A tryptophan on a helix is the most distinctive residue of this binding site: broad, aromatic and exposed enough for a partner to press against. It belongs to the transcriptional regulator BetI from Enterobacterales, a repressor that controls genes for making the protective solute glycine betaine. The binder is a three-helix miniprotein. Every structure and every change in binding described here is computed, and none has been tested in the laboratory.

Target, BetI (possibly one domain of it): MNTPQHIQGLREQKKRLTRQQLSNTRHRTVYSAWFDNVTIADIAAAAGVSKMTVFNYFPRKEELYFDRIDEVHQLLRQAFDRHSGLVPVAVLEALAEELMSQQHPLVRMDRRVAAFWQGVEASPSLQAYALEQFALLTQALSAMLASRLQRPAYDPLAQLIASIVLNGWRIAYGDALRLQQEQPADVVRERFLAHLERGFHAARAAAQDTPYA
Starting binder: RLRLIISLVFNIRLMISVIGPALPKIPDGDGGRELRRRLERLVGDFEDFKFEARSDDEDTDEREERFRKLLEEFEDLFDEVEDARERYRRRRRR

Structure prediction before any mutation:
């Protein structure tokens, strides 16, 4: 059993090392992908669990960063359940309006959300993971659209419509994140909404004269 | 719930990595010294919480709540740091 002084000495040493790491970070923020360098051992130690326990909950390290992917899928499913009387694109428009009223990160451009995505841009592994998750989300949305009309999950019309909506959203959001550093929040929001609507307009056009209209 | 505790710990580490580089850009006269002191205090709290979590005297719900409150303090600090940076940038444009 360690004496209290030994334990306290170890705590003070760890605090000193953490302060030094913060100082060193000043020189490395532009060049360093912190995520790529953090280890599962570090996270496990800080959480008071084994490395195996971390792996059991987060089989891939990127899941620690994108730890709410399942919530995004659930939001889509719930929107289709809530809006059973709307055509598929209108369901997604209604969801966007609901998320905006809640200031959800998918439609917010605050500095915390911007910092999150800057972290993704700084990490090749997070970029790759984000692309993979976006493709899976697009596939899931396509299946929801097709299922609503009792069509196969691979229906090209459903895939096209889902792709237009999600890519339009992604592009509008990326533009907003670039602007938020230089423009007032109301200007950024107005431009985000304009680009988002452009994507919805394209999706409605793609659905026109099909079963998805 | 260990999954949530792991996530909270990860996000605290992430906030430290984001806040730390921004602080040197804020002059002491614009609140930089107080903000740096507050970061040091929160990092110290995090190290203390990590040490205490290994003691086996605390249930998972109490650990979760302490890390959750600590993450909120780091998020508040991030917002204050960004506000101070914006004020400094505006004065430089004049």
């Amino acid at each position: 059993m360690n004496t209290p002084q030994h334990i306290q000495g170890l705590r003070e040493q760890k605090k000193r090392l953490t302060r030094q790491q913060l100082s060193n970070t000043r020189h490395r923020t532009v060049y360093s992908a912190w995520f790529d360098n953090v280890t599962i051992a570090d996270i496990a130690a800080a959480a008071g669990v084994s490395k195996m326990t971390v792996f059991n909950y987060f089989p891939r390290k990127e899941e620690l960063y994108f730890d709410r992917i399942d919530e995004v899928h659930q939001l889509l499913r719930q929107a289709f359940d809530r809006h059973s009387g709307l055509v598929p694109v209108a369901v997604l428009e209604a969801l966007a309006e609901e998320l905006m009223s809640q200031q959800h990160p998918l439609v917010r451009m605050d500095r915390r959300v911007a910092a999150f995505w800057q972290g993704v841009e700084a990490s090749p592994s997070l970029q790759a993971y984000a692309l993979e998750q976006f493709a899976l989300l697009t596939q899931a949305l396509s299946a929801m659209l097709a299922s609503r009309l009792q069509r196969p999950a691979y229906d090209p019309l459903a895939q096209l419509i889902a792709s237009i909506v999600l890519n339009g959203w992604r592009i509008a959001y990326g533009d907003a994140l670039r602007l938020q550093q230089e423009q007032p929040a109301d200007v950024v929001r107005e431009r985000f909404l304009a680009h988002l609507e452009r994507g919805f307009h394209a999706a409605r056009a793609a659905a026109q004269d099909t079963p998805y209209a | 719930r260990l999954r949530l505790i792991i996530s909270l710990v990860f996000n605290i580490r992430l906030m430290i990595s984001v806040i730390g580089p921004a602080l040197p850009k804020i002059p002491d006269g614009d609140g930089g010294r107080e903000l740096r002191r507050r970061l040091e205090r929160l990092v110290g709290d995090f190290e203390d919480f990590k040490f205490e979590a290994r003691s086996d005297d605390e249930d998972t719900d109490e650990r979760e709540e302490r890390f959750r409150k600590l993450l909120e303090e780091f998020e508040d600090l991030f917002d204050e740091v960004e506000d101070a940076r914006e004020r400094y940038r505006r004065r430089r444009r004049r």

The tryptophan is the target's Trp34. In the starting model, the binder's helix 1 covers it with Phe10, Arg13, Leu14 and Ser17. Phe10 also reaches the target's Phe35, Ile43, Leu64 and Tyr65, while Ile6 sits against Val49, Val54 and Phe58. Helix 3 brings acidic residues, among them Glu75, Asp79 and Asp83, to the target's Arg111 and Arg112. Helix 2 lies near small alanines and several basic residues. Each mutant below is compared with the parent, meaning the best design so far.

Q: Starting from the original design, what happens with alanine in place of Pro24, near the end of helix 1, and alanine in place of Lys50, on helix 2?

A: The double mutant is expected to enhance affinity, and it becomes the new parent, carrying both mutations. Pro24 has no steady contact with the target, whereas Ala24 rests against Arg26. Lys50 and Ala50 both touch the target's Ala46. A small nonpolar side chain probably suits that alanine better than a charged one, though the two mutations aren't separated.

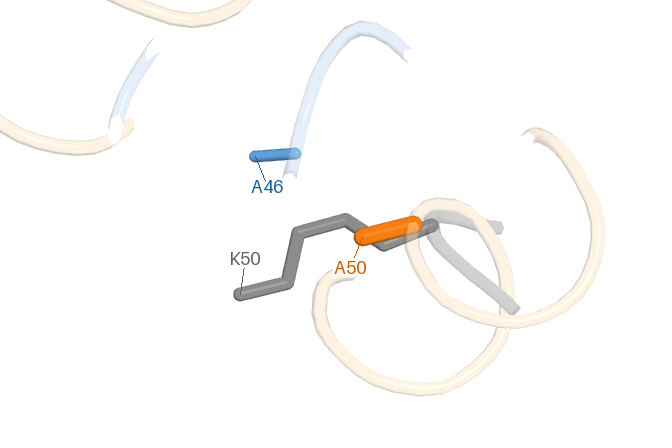
Alanine in place of Lys50 beside the target's Ala46, with the old side chain in gray, the new one in orange and the target in blue. Here and below, any dashes link polar atoms that lie close in one sampled model; the text follows the consensus of the predictions, so the two can differ.

Q: What if the parent takes three mutations on helix 1: lysine in place of Arg13, asparagine in place of Ser17 and alanine in place of Gly20?

A: This mutant is predicted to bind about as well as the parent, which stays in place. Arg13 touches Trp34; Lys13 does too, and adds Ile43. Asn17 keeps Ser17's contact with Trp34, and Ala20 gains one with Thr25. The binder's Glu82 loses a backbone hydrogen bond to Arg111. Lysine preserves arginine's positive charge, which may be why little changes.

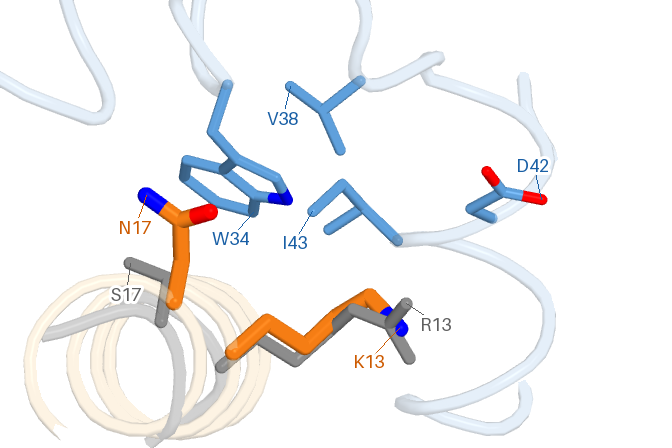
Lysine in place of Arg13 and asparagine in place of Ser17, near the target's Trp34, Val38, Asp42 and Ile43.

Q: How does the parent respond to tryptophan in place of Ile6 and valine in place of Pro21, both on helix 1, plus tryptophan in place of Phe78 on helix 3?

A: It underperforms the parent in silico by a wide margin, and the model no longer places the binder reliably. In the parent, Ile6 fits against Val49, Val54 and Phe58, Pro21 meets Val30, and Phe78 lies along Arg111, Arg112 and Ala115. Tryptophan is much larger than isoleucine, so crowding at position 6 is a plausible cause, but the three mutations can't be told apart.

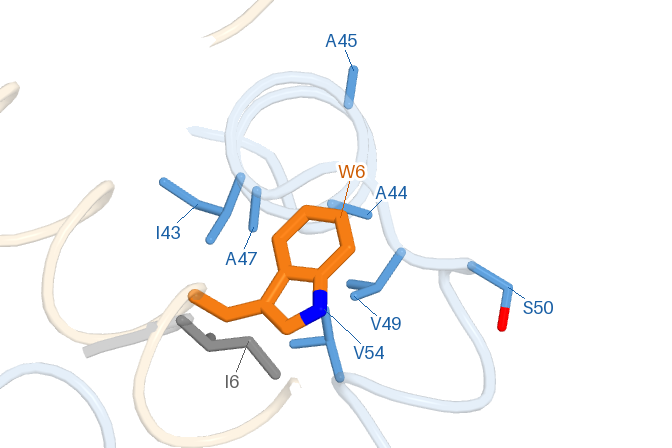
Tryptophan in place of Ile6, laid onto the parent's pose near the target's Ala47, Val49 and Val54.

Q: What do valine in place of Phe10, leucine in place of Lys25 and leucine in place of Glu75 do together?

A: They are predicted to destabilize the complex strongly, so the parent is kept. Phe10, on helix 1, contacts Trp34, Phe35, Ile43, Leu64 and Tyr65; Val10 keeps only Ile43 and Leu64. On helix 3, Leu75 still touches Arg112 but cannot form Glu75's salt bridge with it. Lys25 makes only a slight contact with Tyr31, which Leu25 loses. The smaller side chain at 10 and the missing charge at 75 could both contribute.

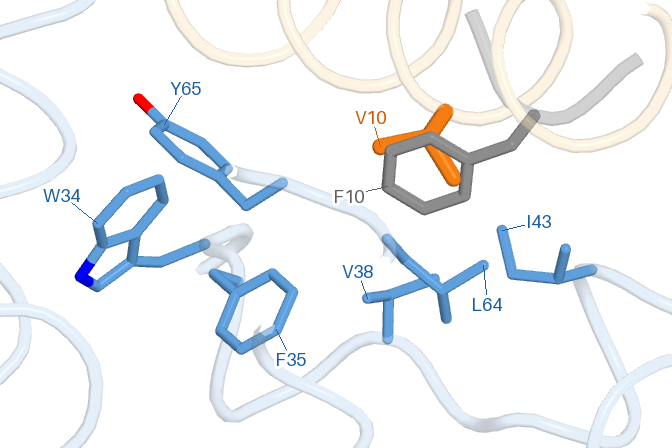
Valine in place of Phe10, facing the target's Trp34, Phe35, Ile43, Leu64 and Tyr65.

Q: And if the parent receives only asparagine in place of Ser17 and alanine in place of Gly20?

A: Predicted affinity is essentially unchanged, and the parent stands. Asn17 stays against Trp34 and adds a hydrogen bond to that residue's backbone. Ala20 makes slight contact with Leu22 and Thr25. Elsewhere Phe10 and Arg13 lose their contacts with Trp34, while Ile6 gains Tyr57, Val9 gains Ile43 and Phe10 gains Val38. The gains and losses may simply offset one another.

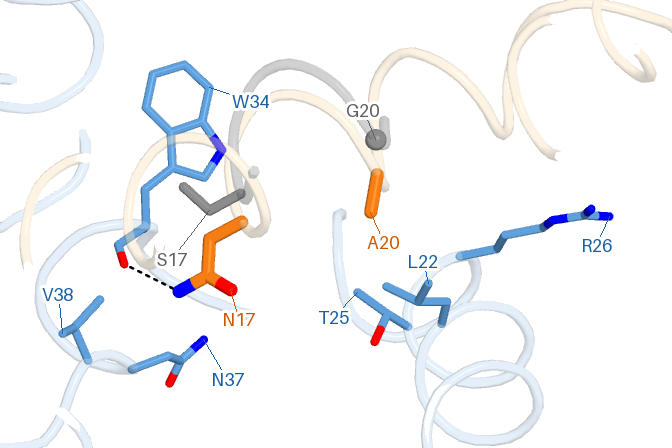
Asparagine in place of Ser17 and alanine in place of Gly20, near the target's Leu22, Thr25 and Trp34.

Q: Suppose asparagine in place of Ser17 is paired instead with aspartate in place of Glu47, on helix 2?

A: Again the mutant is modelled as level with the parent, which remains. Asn17 makes the same hydrogen bond to the backbone of Trp34. Glu47 touches Thr18, but the shorter Asp47 has no steady contact, and neighbouring Asp48 loses its salt bridge with Lys15. Asp47 keeps the negative charge near a basic part of the target, which may soften the loss.

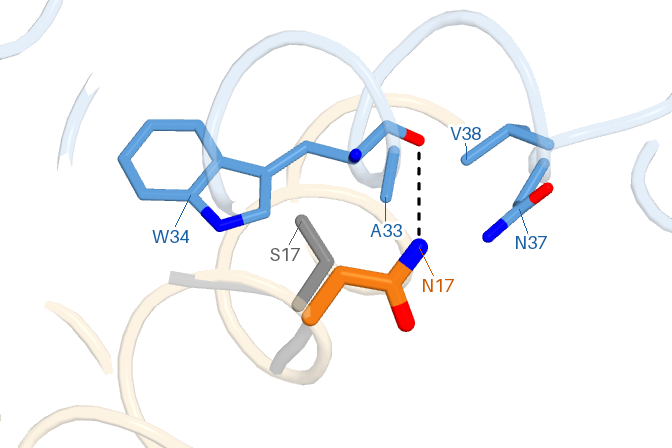
Asparagine in place of Ser17 beside the target's Trp34, Asn37 and Val38, with the parent laid onto the new pose.

Q: What follows from tryptophan in place of Ile6 and isoleucine in place of Glu40, the latter on helix 2?

A: The pair is expected to reduce affinity severely, with no dependable placement of the binder, and the parent is unchanged. Ile6 loses its defined fit against Val49, Val54 and Phe58, and Glu40 its contact with Arg19. Tryptophan's bulk at position 6 is again a reasonable suspect, since it appears in both mutants that carry it, but Ile40 also removes a negative charge that faces an arginine.

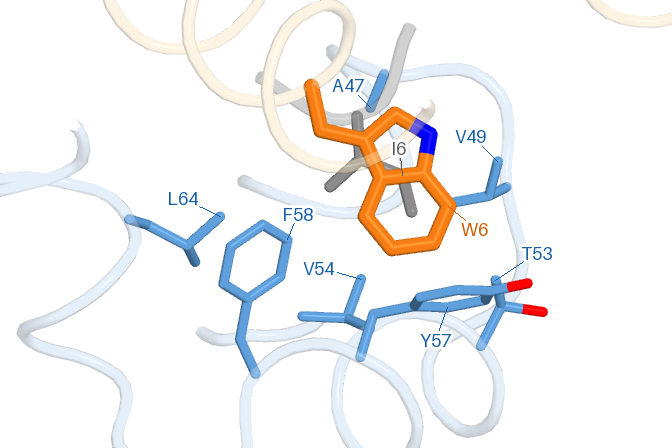
Tryptophan in place of Ile6, near the target's Val49, Val54, Tyr57 and Phe58.

Q: Does the parent tolerate glutamine in place of Glu40 and tryptophan in place of Phe67, on helix 3?

A: The model predicts a large loss of affinity, so the parent holds. Gln40 no longer meets Arg19, and Trp67 loses Phe67's slight contact with Ala46. The whole binder shifts: Ile5 leaves Ala47, Ala50 leaves Ala46, and Asp48 loses its salt bridge with Lys15, while Asp79 gains one with Arg111. Gln40 lacks glutamate's charge, but the contacts don't show which mutation drives the shift.

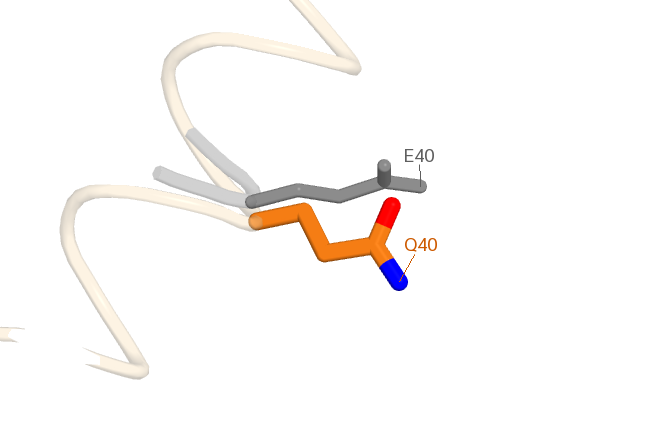
Glutamine in place of Glu40, with the parent laid onto the new pose and no target residue close enough to appear.

Q: What about phenylalanine in place of Leu14 and lysine in place of Pro21 on helix 1, with leucine in place of Glu47 on helix 2?

A: This mutant outperforms the parent in silico and replaces it, carrying all three mutations forward. Phe14 keeps Leu14's contacts with Trp34 and Tyr65 and adds Phe116. Leu47 reaches Lys15, Thr18, Arg19 and Leu22, where Glu47 met only Thr18. Lys21 gives up Pro21's contact with Val30. Arg13 now touches Leu22 and forms a salt bridge with Asp42. An aromatic ring at 14 suits aromatic neighbours, though the gain belongs to the group.

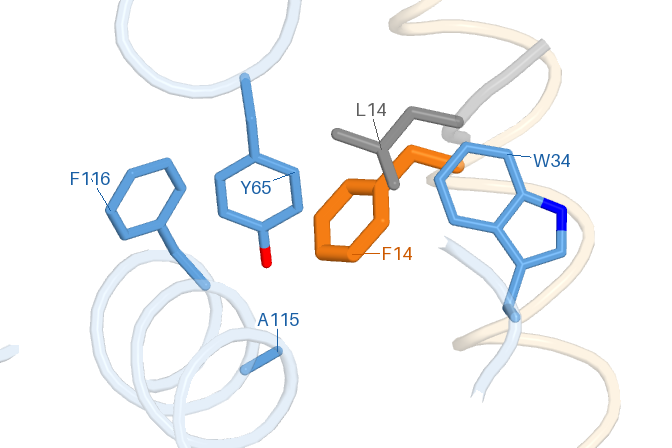
Phenylalanine in place of Leu14, against the target's Trp34, Tyr65 and Phe116.

Q: From this new parent, what do leucine in place of Arg3, tyrosine in place of Ile16 and tryptophan in place of Glu82 do?

A: They are predicted to destabilize the complex badly, and no binder placement can be trusted; the parent stays. Arg3, on helix 1, normally lies by Tyr57 and Phe58, Ile16 by Leu22 and Arg26, and Glu82, on helix 3, by Arg111. Trp82 removes a negative charge beside an arginine, which may hurt, but the larger Tyr16 and the uncharged Leu3 are equally open to blame.

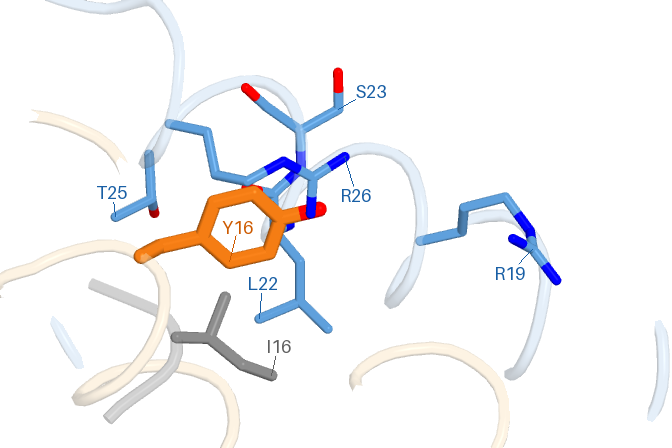
Tyrosine in place of Ile16, laid onto the parent's pose near the target's Leu22 and Arg26.

Q: Can the parent accept glutamine in place of Arg13, glutamate in place of Ala50 and glutamine in place of Glu86, on helix 3?

A: The triple mutant is expected to reduce affinity, and the parent is retained. Gln13 touches Trp34 but loses Leu22 and the salt bridge with Asp42. Glu50 lies against Ala45 and Ala46, where Ala50 meets Ala46. Gln86 gains a hydrogen bond to Arg111. A charged side chain on those nonpolar alanines may be part of the cost.

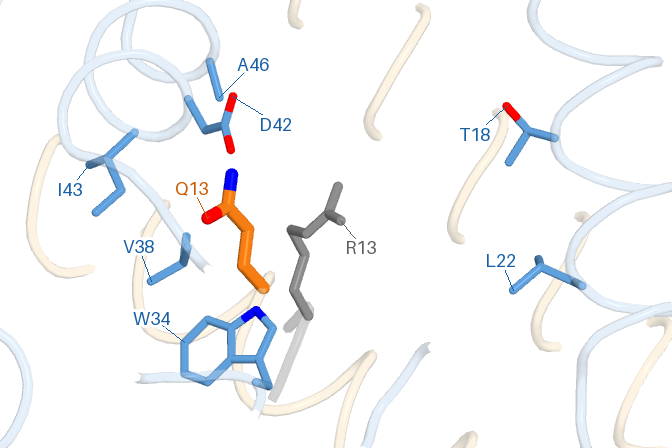
Glutamine in place of Arg13, near the target's Leu22, Trp34 and Asp42.

Q: What if lysine replaces Arg13, asparagine replaces Ser17 and lysine replaces Arg63, on helix 3?

A: The computed affinity is about the same, so the parent is not replaced. Lys13 sits against Asp42 and Ile43 without Arg13's salt bridge, and Asn17 still touches Trp34. Lys63 loses Arg63's hydrogen bond to the backbone of Ala47. All three positions keep their charge character, which may help the binder absorb these losses.

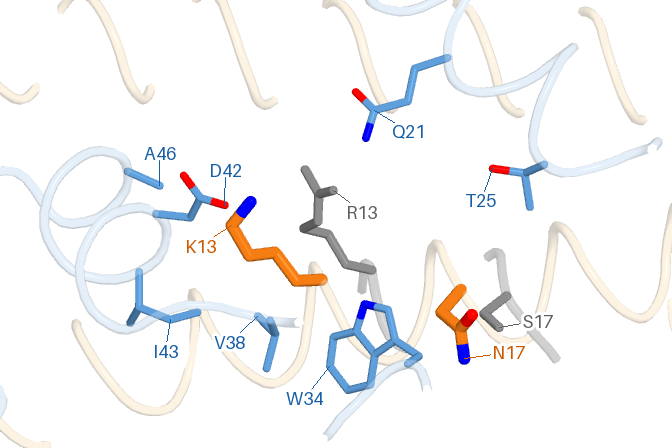
Lysine in place of Arg13 and asparagine in place of Ser17, near the target's Trp34, Asp42 and Ile43.

Q: How does the parent fare with lysine in place of Ser7 and asparagine in place of Ser17, both on helix 1?

A: No real change is predicted, and the parent stays. Ser7 hydrogen-bonds to Asp67; Lys7 forms a salt bridge with that aspartate and a hydrogen bond to the backbone of Leu64. Asn17 keeps its place against Trp34. Opposite charges suit each other here, yet the contacts don't explain why the extra pairing brings no predicted gain.

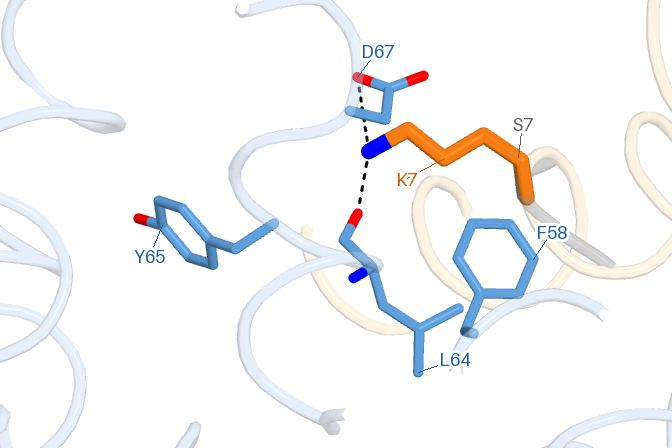
Lysine in place of Ser7, near the target's Leu64 and Asp67.

Q: What is the effect of methionine in place of Phe14, tryptophan in place of Glu40 and tyrosine in place of Leu47?

A: The mutant underperforms the parent in silico, leaving the parent as it was. Met14 reaches Phe35 and Tyr65 but not Trp34 or Phe116. Trp40 cannot form Glu40's salt bridge with Arg26, and Tyr47 loses all of Leu47's contacts with Lys15, Thr18, Arg19 and Leu22. Losing an aromatic ring, a charge and a compact nonpolar group could each matter.

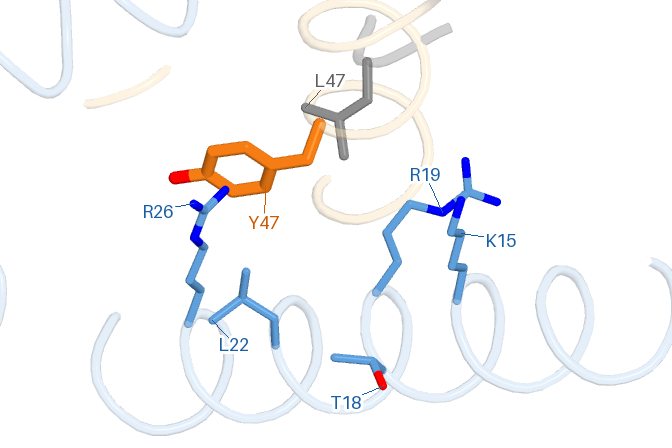
Tyrosine in place of Leu47, near the target's Lys15, Thr18, Arg19 and Leu22.

Q: And methionine in place of Ile5, glutamine in place of Phe10 and histidine in place of Glu40?

A: A steep drop in affinity is predicted, and the parent remains. Gln10 keeps only Leu64 of Phe10's five partners. Met5 has a weaker hold on Ala47, and His40 loses the salt bridge with Arg26. Phe14 also leaves Trp34, and Arg13 loses both Leu22 and Asp42. A polar side chain is a poor match for the mostly nonpolar pocket around position 10, a likely contributor.

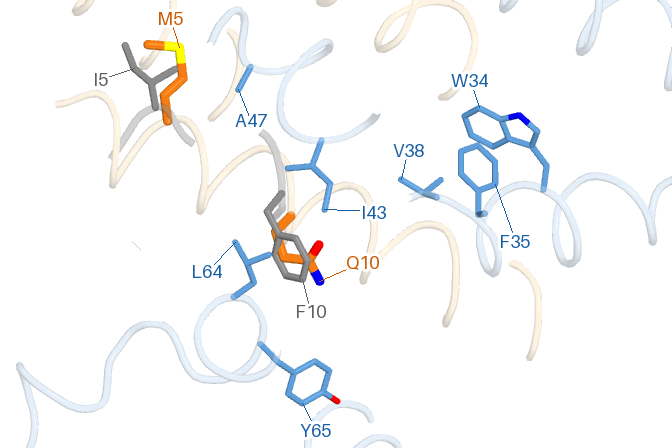
Glutamine in place of Phe10 and methionine in place of Ile5, near the target's Trp34, Ile43, Ala47 and Leu64.

Q: Now methionine in place of Ile6, asparagine in place of Ile16 and alanine in place of Phe51, on helix 2: what happens?

A: This combination is predicted to destabilize the complex, so the parent is kept. Met6 retains Val49, Val54 and Phe58 and adds Thr53 and Tyr57. Asn16, however, has only slight contact with Leu22 and Thr25, and Ala51 loses Phe51's broad contact with Arg11, Lys14, Lys15, Thr18, Ala45 and Ala46. The small alanine probably leaves too little surface there.

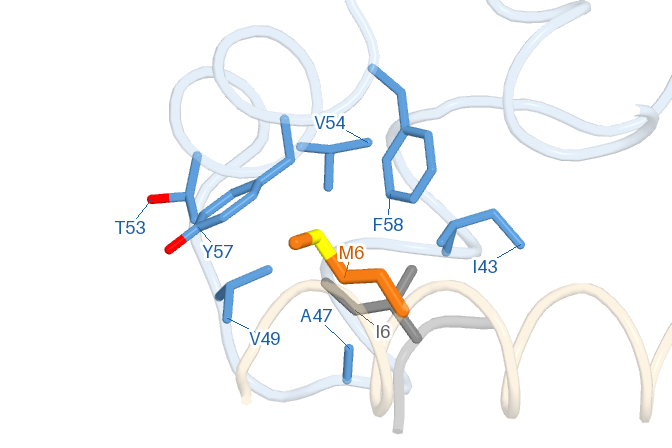
Methionine in place of Ile6, near the target's Val49, Thr53, Val54, Tyr57 and Phe58.

Q: Does lysine in place of Ser7 behave differently when joined by alanine in place of Gly20?

A: The mutant is modelled as equal to the parent, which keeps its place. Lys7 again pairs with Asp67 and hydrogen-bonds to the backbone of Leu64. Ala20 makes slight contact with Thr25, Val30 and Tyr31. Asp79 gains a salt bridge with Arg111 as Arg13 loses its own with Asp42, an exchange of charge pairs that may leave the balance even.

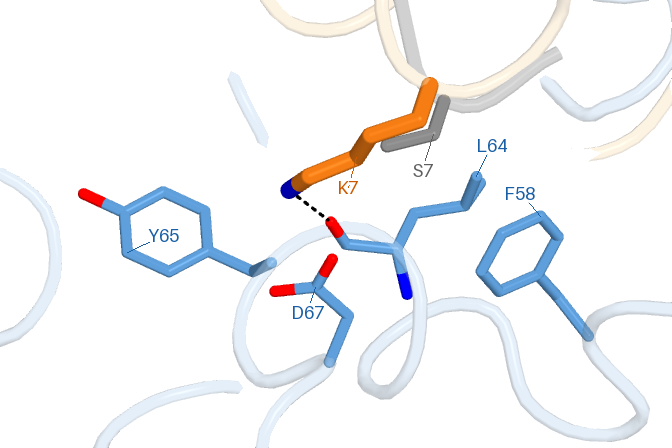
Lysine in place of Ser7, near the target's Leu64, Tyr65 and Asp67.

Q: Finally, what do histidine in place of Phe10, glutamate in place of Asp48 and arginine in place of Phe51 do to the parent?

A: They are expected to reduce affinity sharply, and the parent stands. His10 keeps Trp34, Ile43, Leu64 and Tyr65 and adds a hydrogen bond to the backbone of Leu64, losing only Phe35. Glu48 loses Asp48's salt bridge with Lys15, Arg51 loses all of Phe51's contacts, and the binder shifts. Placing a positive charge near Arg11, Lys14 and Lys15 probably causes repulsion.

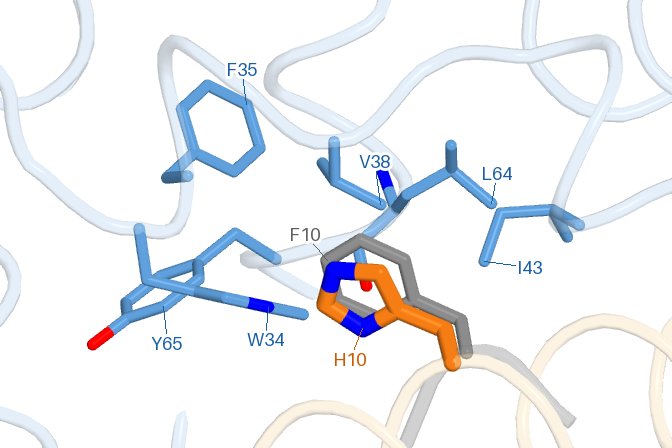
Histidine in place of Phe10, near the target's Trp34, Ile43, Leu64 and Tyr65.

The best design overall is therefore the original plus alanine at 24 and 50, phenylalanine at 14, lysine at 21 and leucine at 47. It is predicted to bind better than the start.

Final binder: RLRLIISLVFNIRFMISVIGKALAKIPDGDGGRELRRRLERLVGDFLDFAFEARSDDEDTDEREERFRKLLEEFEDLFDEVEDARERYRRRRRR

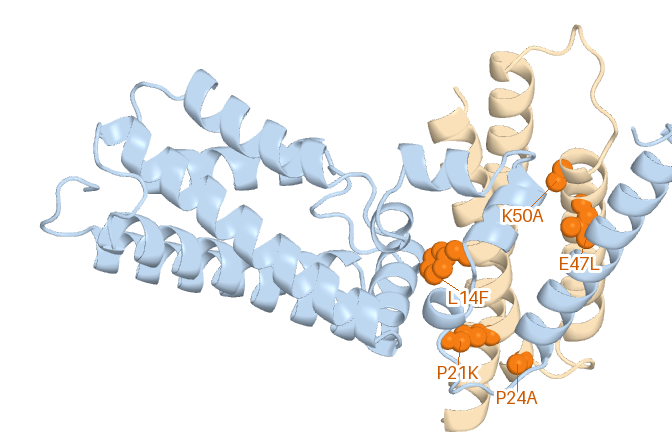
The whole final complex, with the target in pale blue, the binder in pale orange and the changed side chains as orange spheres.

What does this target want from a binder? The predictions favor a nonpolar helix 1. Position 10 calls for phenylalanine: valine, glutamine and histidine all appear in much weaker mutants, though never alone. Position 14 favors an aromatic ring among Trp34, Tyr65 and Phe116. Position 6 suits isoleucine, and tryptophan there is best avoided; methionine keeps the contacts, but its own effect is unresolved.

On helix 2, position 50 favors small alanine over a charged residue, position 47 a compact nonpolar leucine, and position 51 a large phenylalanine rather than alanine or arginine. Glutamate at 40 is worth keeping near Arg19 and Arg26, since every mutant that replaces it does worse, always with other changes present. On helix 3, acidic residues at 75, 79, 82 and 83 suit Arg111 and Arg112.

Some positions look forgiving. Asparagine at 17, alanine at 20 and lysine at 7 leave predicted affinity level wherever they appear, as does lysine at 13, so the salt bridge between Arg13 and Asp42 seems useful but not essential. Because the mutations were always made in groups, these are preferences to test one at a time, not settled rules.